A lone tryptophan sits in the binding site of this target, a putative flap endonuclease-1-like 5' DNA nuclease from Xanthomonadaceae. The binder is an antibody Fv that reaches across the neighboring helices and loops. Every structure and outcome here is computed, and none comes from an assay.

Target sequence: MPFATHERERLLAAHGVGPTVIARLEQIGYHTFADLAQATPADINAQIAAMLGTTCWRNSPQARTAIANAIAVAQAQSPNTSSKKSSIIR

Starting binder: VH: EVQLVQSGAEVKKPGASVKVSCKASGYTSTSSMTHWVRQAPGQGLEWIGYINTINGHTTYRRKFQGRVTMTADTSTSTVYMELSSLRSEDTAVYYCARVYITDDDDFYVYWGQGTLVTVSS VL: DVQVTQSPSSLSASVGDRVTITCRSSQSVKDFFGVHFLSWYLHKPGKAPQLLIYEASKLSSGVPDRFSGSGSGTDFTLTISSLQPEDFATYYCQQLDYLSTTFGQGTKVEIK

Backbone model:
């Protein structure tokens, strides 16, 4: 249940997002941009901290930055529009 | 205070299944992970797996893959663990546990009282 | 998988003694913060396990300060500075890695 190859490549390009951050997202059950784009950084960091049994993840500026950037990548790649819904209206 | 209350003891025959429940009361919304751990007579603690109650994601120890299923009912704050194809070695006390981290970074693990499952002919 | 071995398997001690229990993992497992996910639990028959120490050395809330944890890499220690009658129990270390969590086999502490 990993991210698709193209999604993983986009994530790895983001600042602070490496293989460990991606693995944590997959371990708590996020493995598509559609799911990740709907999450907040605080909720994701709380889930990871609970999975790991640590206070350190939630309080890490590095983890907060990495998760915020991963979500932003997913949001940029998951527009909420259908292809033909917009007719020109003045 | 968070309390985890588990379902009562069960006696099963080999080959049957058992489903143990774990209900949280006094719970805040900050904990998402429920772990299951068992202890067979004369043995140590053995981790079975966890469920993320926010999205239903599960991770199971390899030896239980294919025999264990964890589910959650968020409307009742209840998590279930079902173990199938039971054998005498599955006789154990089964515990649920939840990790809780306060806003002040206090770290707690809350445990259910345990559920004895006995598998006998 | 990380393998976790405790020693000793059991010990007997008197009230007031200093007790040391060790836990060794087969490989060093850290998060990317350099933190060891190693916990110590106390377990008495008929009761749920009780967390004593998390992150190798942090005392869980409400646990008496006679308990302490130390160590790094693959070698970890739980110390009880002055054993009390209520400390009769089996103690477990628990190592979390990326894929799973593993308990040690336990150390039974008996009071003379």
């Amino acid at each position: 249940m990993p991210f698709a190859t193209h999604e993983r490549e986009r994530l790895l390009a983001a600042h602070g997002v490496g293989p460990t951050v991606i693995a944590r997202l997959e371990q708590i059950g996020y493995h598509t941009f559609a799911d990740l784009a709907q999450a907040t950084p605080a909720d994701i960091n709380a889930q990871i901290a609970a999975m790991l049994g640590t206070t350190c993840w939630r309080n890490s500026p590095q983890a907060r930055t990495a998760i915020a950037n991963a979500i932003a990548v997913a949001q940029a790649q998951s527009p909420n529009t259908s292809s033909k819904k917009s007719s020109i209206i003045r | 205070e968070v309390q985890l209350v588990q379902s009562g003891a069960e006696v099963k025959k080999p080959g049957a299944s058992v489903k143990v429940s774990c209900k949280a009361s006094g719970y805040t919304s900050t904990s998402s992970m429920t772990h299951w751990v068992r202890q067979a007579p004369g043995q140590g603690l053995e981790w079975i797996g966890y469920i993320n109650t926010i999205n239903g994601h599960t991770t199971y120890r390899r030896k239980f893959q294919g025999r264990v299923t964890m589910t959650a009912d968020t409307s009742t704050s209840t998590v279930y663990m079902e173990l199938s194809s039971l054998r005498s070695e599955d006789t154990a006390v089964y515990y649920c546990a939840r990790v809780y981290i306060t806003d002040d970074d206090d770290f707690y693990v809350y445990w259910g009282q345990g559920t004895l499952v006995t598998v006998s002919s | 998988d990380v393998q976790v071995t405790q020693s000793p398997s059991s010990l007997s001690a008197s009230v007031g003694d200093r007790v040391t229990i060790t836990c060794r993992s087969s490989q060093s497992v850290k998060d990317f913060f350099g933190v060891h996910f190693l916990s110590w639990y106390l377990h008495k028959p008929g009761k749920a396990p009780q967390l004593l120490i998390y992150e190798a050395s942090k005392l869980s809330s409400g646990v008496p300060d006679r308990f302490s944890g130390s160590g790094s890499g693959t070698d970890f220690t739980l110390t009880i500075s002055s054993l009390q009658p209520e400390d009769f129990a089996t103690y477990y270390c628990q190592q979390l890695d990326y894929l799973s969590t593993t308990f040690g086999q336990g150390t039974k502490v008996e009071i003379k």

Numbering is sequential along each chain. Binder residues are marked heavy-chain or light-chain, and all others belong to the target. Each mutant is built on and compared with the baseline, the best design so far.

## Mutant 1

Does heavy-chain N52S make the binder less effective?

Prediction: Yes, less effective. Asparagine hydrogen-bonds to Gln47 and the Ile28 backbone. Serine keeps only the Gln47 bond, probably because it is too short to bridge both.

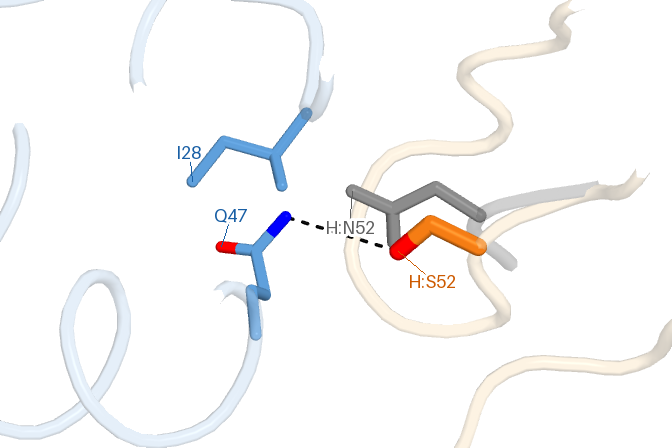
Heavy-chain N52S beside Ile28 and Gln47, with the old side chain gray, the new one orange and target residues blue. Dashes in these pictures mark polar contacts in a single prediction; the description keeps to bonds found in a majority of the models.

## Mutant 2

How do heavy-chain S32D and Y50R affect affinity?

Prediction: Affinity decreases. Heavy-chain position 32 hardly engages the target either way. Arginine still rests against Met51 but lacks tyrosine's hydrogen bond to the Gln27 backbone, a plausible cause.

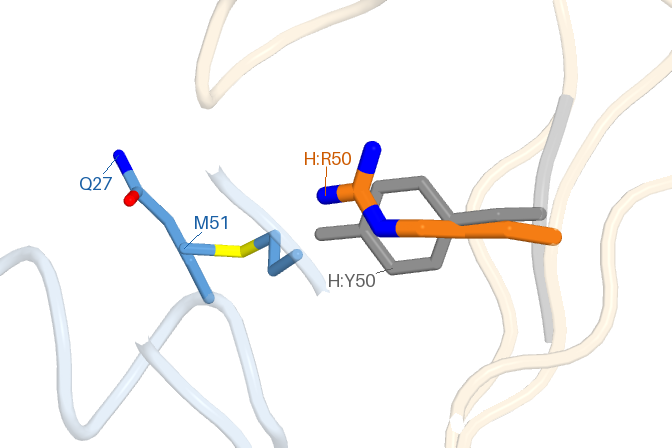
Heavy-chain Y50R with Gln27 and Met51.

## Mutant 3

Would I regret ordering heavy-chain D103E with light-chain E55H?

Prediction: Probably; binding gets worse. The heavy-chain mutation gives up only a glancing contact with Arg58. Light-chain Glu55 hydrogen-bonds to Thr54 and Thr55, whereas histidine bonds to Thr54 and the Gly53 backbone. A carboxylate may suit the paired threonines better.

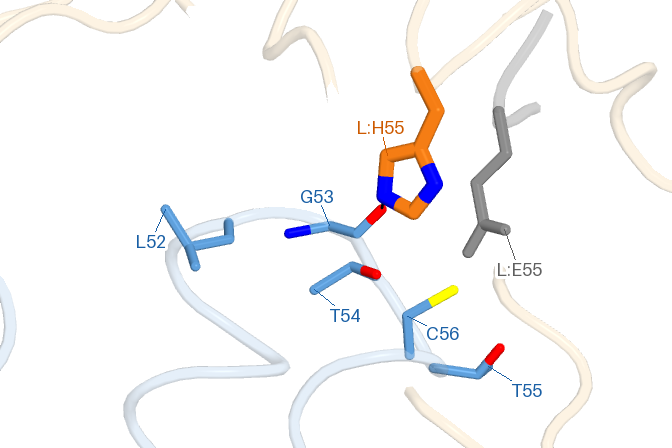
Light-chain E55H with Gly53, Thr54 and Thr55.

## Mutant 4

Would binding suffer with heavy-chain M33V and light-chain F37L?

Prediction: No, it would improve, and this becomes the baseline. Valine keeps methionine's contact with Ala50 but releases Ile28, Gln47 and Met51. Leucine, like phenylalanine, meets Leu52 and Thr54. Heavy-chain Asn55 gains a hydrogen bond to the Gly29 backbone, so smaller side chains may let the surfaces settle together.

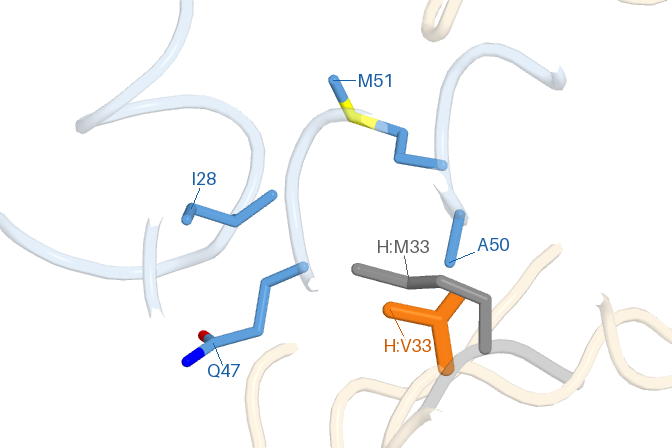
Heavy-chain M33V with Ile28, Gln47, Ala50 and Met51.

## Mutant 5

What is the net effect of heavy-chain V99M and light-chain Y98N?

Prediction: Essentially none, so the baseline stays. Methionine adds Gly53 to valine's Ala50 contact, while asparagine largely loses tyrosine's packing against Gln27. The changes may cancel, or each may matter little.

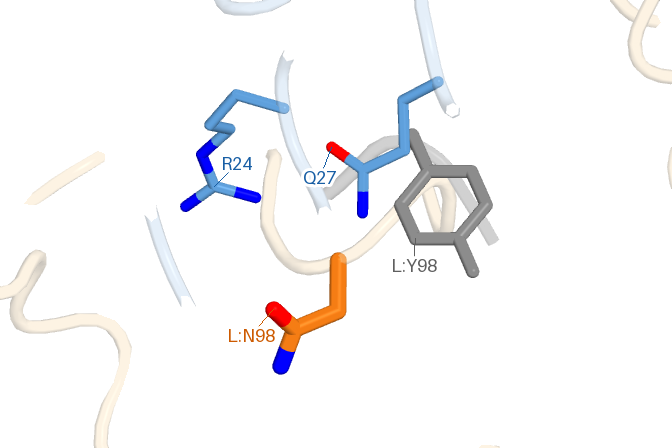
Light-chain Y98N near Arg24 and Gln27, with the old binder overlaid on the new pose.

## Mutant 6

Would light-chain F32I make the binder better?

Prediction: Probably, yes, and it joins the baseline. Isoleucine keeps the Thr20 contact and trades Gln62 for Trp57. Its branched hydrocarbon may fit more comfortably against the tryptophan ring.

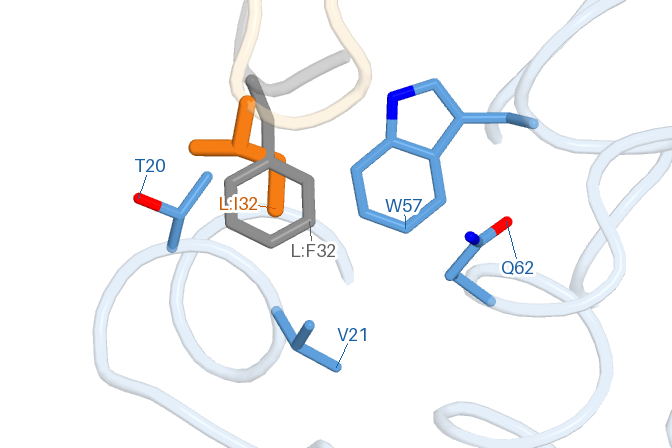
Light-chain F32I with Thr20, Trp57 and Gln62.

## Mutant 7

Do light-chain L96V and Y98D render the binder less effective?

Prediction: Yes, less effective. Valine still touches Leu52. Aspartate replaces tyrosine's packing against Gln27 with a backbone hydrogen bond and forms a salt bridge with Arg24. Those gains may not repay the lost hydrophobic surface and the cost of stripping water from a charge.

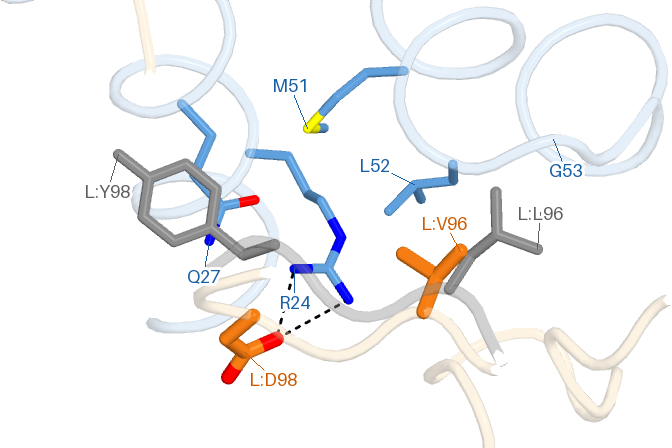
Light-chain L96V and Y98D with Arg24, Gln27 and Leu52.

## Mutant 8

What do heavy-chain V99L and light-chain L37Y do to affinity?

Prediction: Affinity decreases. The heavy-chain contact with Ala50 persists. Tyrosine retains Leu52 and Thr54 and adds a hydrogen bond to Trp57, but heavy-chain Phe107 comes off Thr54 and Thr55. The larger ring may crowd this patch.

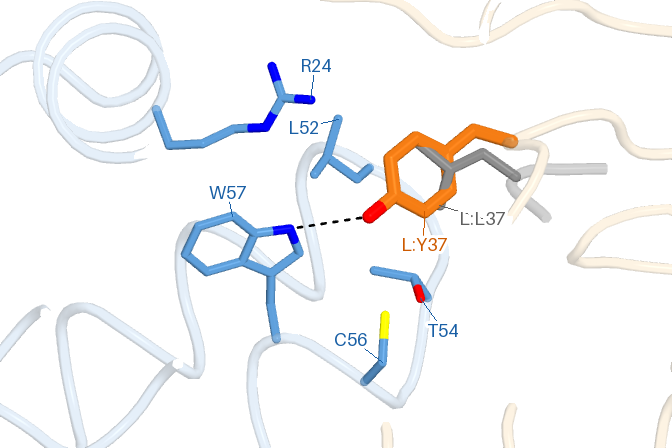
Light-chain L37Y with Leu52, Thr54 and Trp57.

## Mutant 9

Is heavy-chain S29A a mutation I'd regret ordering?

Prediction: Not really; binding is about the same. Neither side chain makes lasting contact with the target, and the baseline keeps serine.

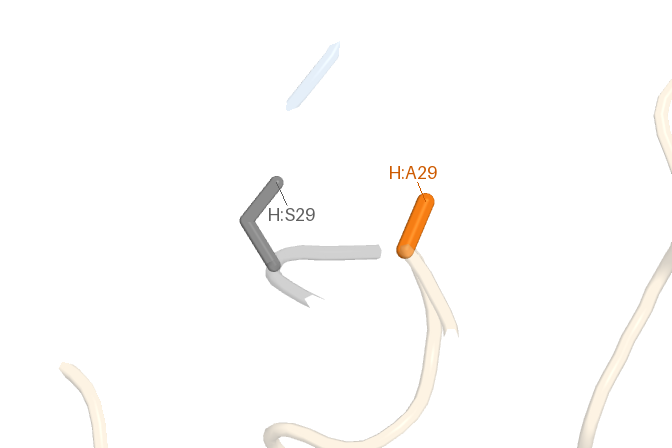
Heavy-chain S29A, with the old binder overlaid on the new pose and no target residue nearby.

## Mutant 10

If heavy-chain V33K and D105S were made, would binding suffer?

Prediction: Yes, severely. In the baseline, valine sits against Ala50 and aspartate forms a salt bridge with Arg58. The mutant cannot be reliably placed on the target, so its contacts offer no explanation. Burying lysine's charge in a nonpolar spot is one possibility.

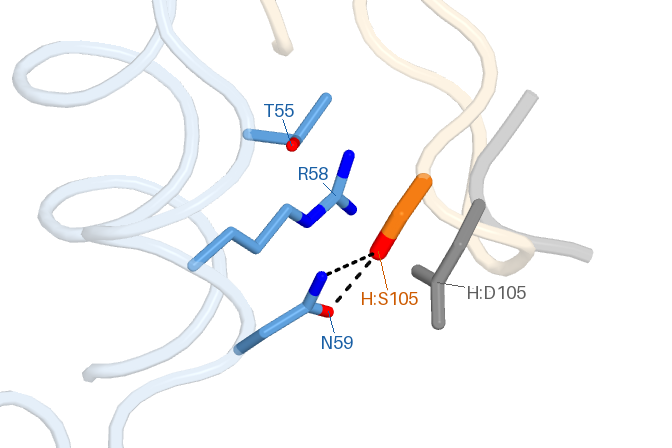
Heavy-chain D105S with Thr55, Arg58 and Asn59.

## Mutant 11

What is the net effect of heavy-chain I54K with light-chain D97H?

Prediction: A gain in binding, and both enter the baseline. Lysine lies against Gln47 as isoleucine does. Histidine makes a backbone hydrogen bond to Arg24, which aspartate only grazes, and light-chain Leu99 replaces light-chain Tyr98 against Gln27. That loop may sit better, though neither mutation can be credited alone.

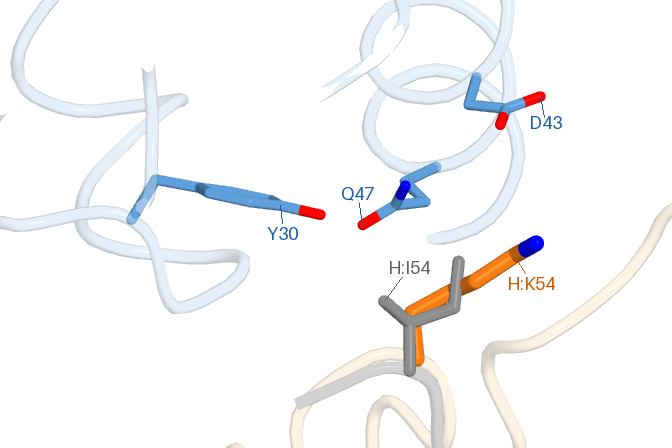
Heavy-chain I54K with Tyr30, Asp43 and Gln47.

## Mutant 12

Would heavy-chain D105G improve the binder?

Prediction: Probably not; it looks unchanged, so the baseline stays. Glycine gives up the Arg58 salt bridge and the Asn59 hydrogen bond. New contacts from heavy-chain His35 to Ala50 and Met51 may compensate, or the bridge may contribute little.

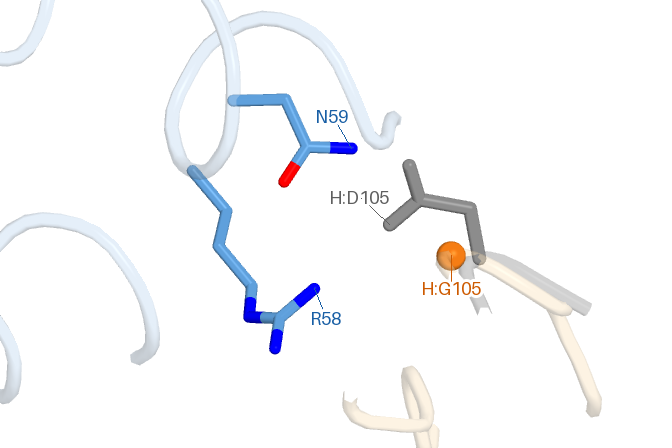
Heavy-chain D105G with Arg58 and Asn59.

## Mutant 13

Do heavy-chain N52L and light-chain L37W make the binder less effective?

Prediction: Yes, far less effective. No trustworthy bound structure emerges, so any explanation is tentative. Leucine cannot reproduce asparagine's hydrogen bonds to Ile28 and Gln47, and tryptophan may be too bulky beside Leu52 and Thr54.

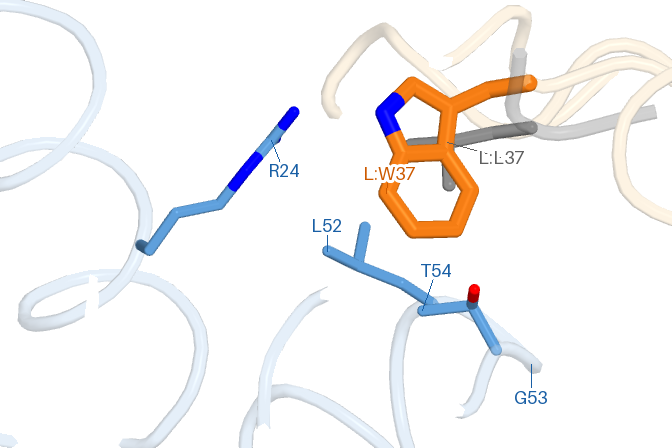
Light-chain L37W with Leu52, Gly53 and Thr54.

## Mutant 14

How does affinity respond to heavy-chain I101D and F107H?

Prediction: No discernible change, and neither is kept. Histidine preserves phenylalanine's packing along Gly53, Thr54 and Thr55. Aspartate swaps isoleucine's contacts with Thr55 and Arg58 for an Arg58 salt bridge. Heavy-chain Asp103 also gains that partner as heavy-chain Asp105 loses it, suggesting a roughly even exchange.

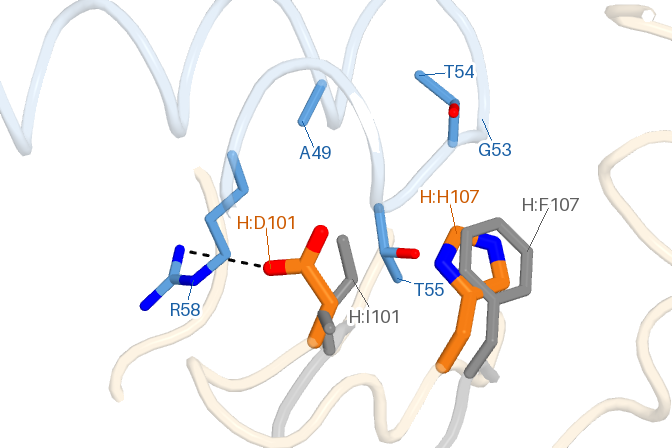
Heavy-chain I101D and F107H with Gly53, Thr54, Thr55 and Arg58.

## Mutant 15

Would I regret ordering heavy-chain Y50Q with light-chain F33S?

Prediction: Probably; binding gets much worse. Glutamine retains tyrosine's contacts with Gln27 and Met51, although neighboring hydrogen bonds rearrange. Serine keeps Cys56 but loses phenylalanine's reach to Trp57, Gln62 and Ala63. The missing packing is a likely contributor, though the two mutations are not separated.

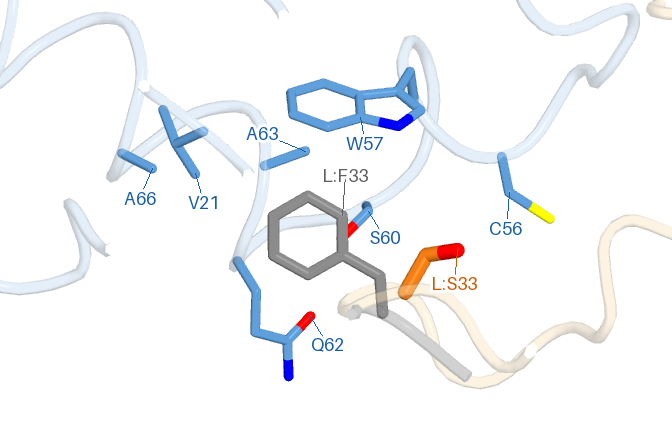
Light-chain F33S with Cys56, Trp57, Gln62 and Ala63.

## Mutant 16

Would binding suffer with heavy-chain H57Y and F107P?

Prediction: Yes, greatly. Tyrosine still covers Gln27, Ile28 and Gly29 but lacks histidine's hydrogen bond to the Gln27 backbone. Proline holds Thr55 but not Gly53 or Thr54, and heavy-chain Asn55 leaves Gly29. Either disturbed patch could be responsible.

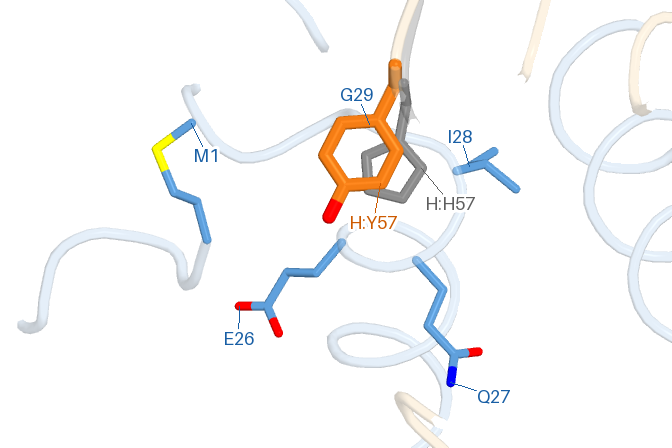
Heavy-chain H57Y with Gln27, Ile28 and Gly29.

## The resulting design

The best design is mutant 11, predicted to bind far better than the start. It carries heavy-chain M33V and I54K with light-chain F32I, F37L and D97H.

Final binder: VH: EVQLVQSGAEVKKPGASVKVSCKASGYTSTSSVTHWVRQAPGQGLEWIGYINTKNGHTTYRRKFQGRVTMTADTSTSTVYMELSSLRSEDTAVYYCARVYITDDDDFYVYWGQGTLVTVSS VL: DVQVTQSPSSLSASVGDRVTITCRSSQSVKDIFGVHLLSWYLHKPGKAPQLLIYEASKLSSGVPDRFSGSGSGTDFTLTISSLQPEDFATYYCQQLHYLSTTFGQGTKVEIK

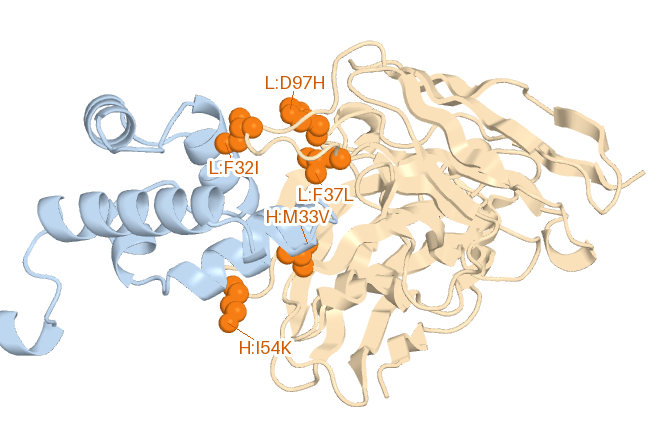
The whole final complex, with the target pale blue, the binder pale orange and side chains that differ from the start as orange spheres.

## What this target wants

Along the backbone from Gln27 to Gly29, the predictions favor well-placed hydrogen bonds, supplied by heavy-chain Tyr50, Asn52, Asn55 and His57. The clearest case is heavy-chain Asn52, where shortening to serine is enough to weaken predicted binding.

From Ala50 to Thr54, they favor modest hydrophobic side chains, with heavy-chain Val33 and light-chain Leu37 succeeding as a pair. Thr54 and Thr55 appear to want the carboxylate of light-chain Glu55 and a flat ring at heavy-chain position 107. Trp57 is best served by the nonpolar pair of light-chain Ile32 and Phe33. Heavy-chain Lys54 beside Gln47 and light-chain His97 beside Arg24 are favored together.

The predictions argue against large aromatics at light-chain position 37, lysine at heavy-chain position 33, and removing the aromatic rings at heavy-chain positions 50 and 107 or light-chain position 33, though these warnings all come from paired mutations. They also give little reason to chase salt bridges: the one from heavy-chain Asp105 to Arg58 looks dispensable, and a mutant that gains one to Arg24 fares worse. Shape and hydrogen-bond placement appear to count for more.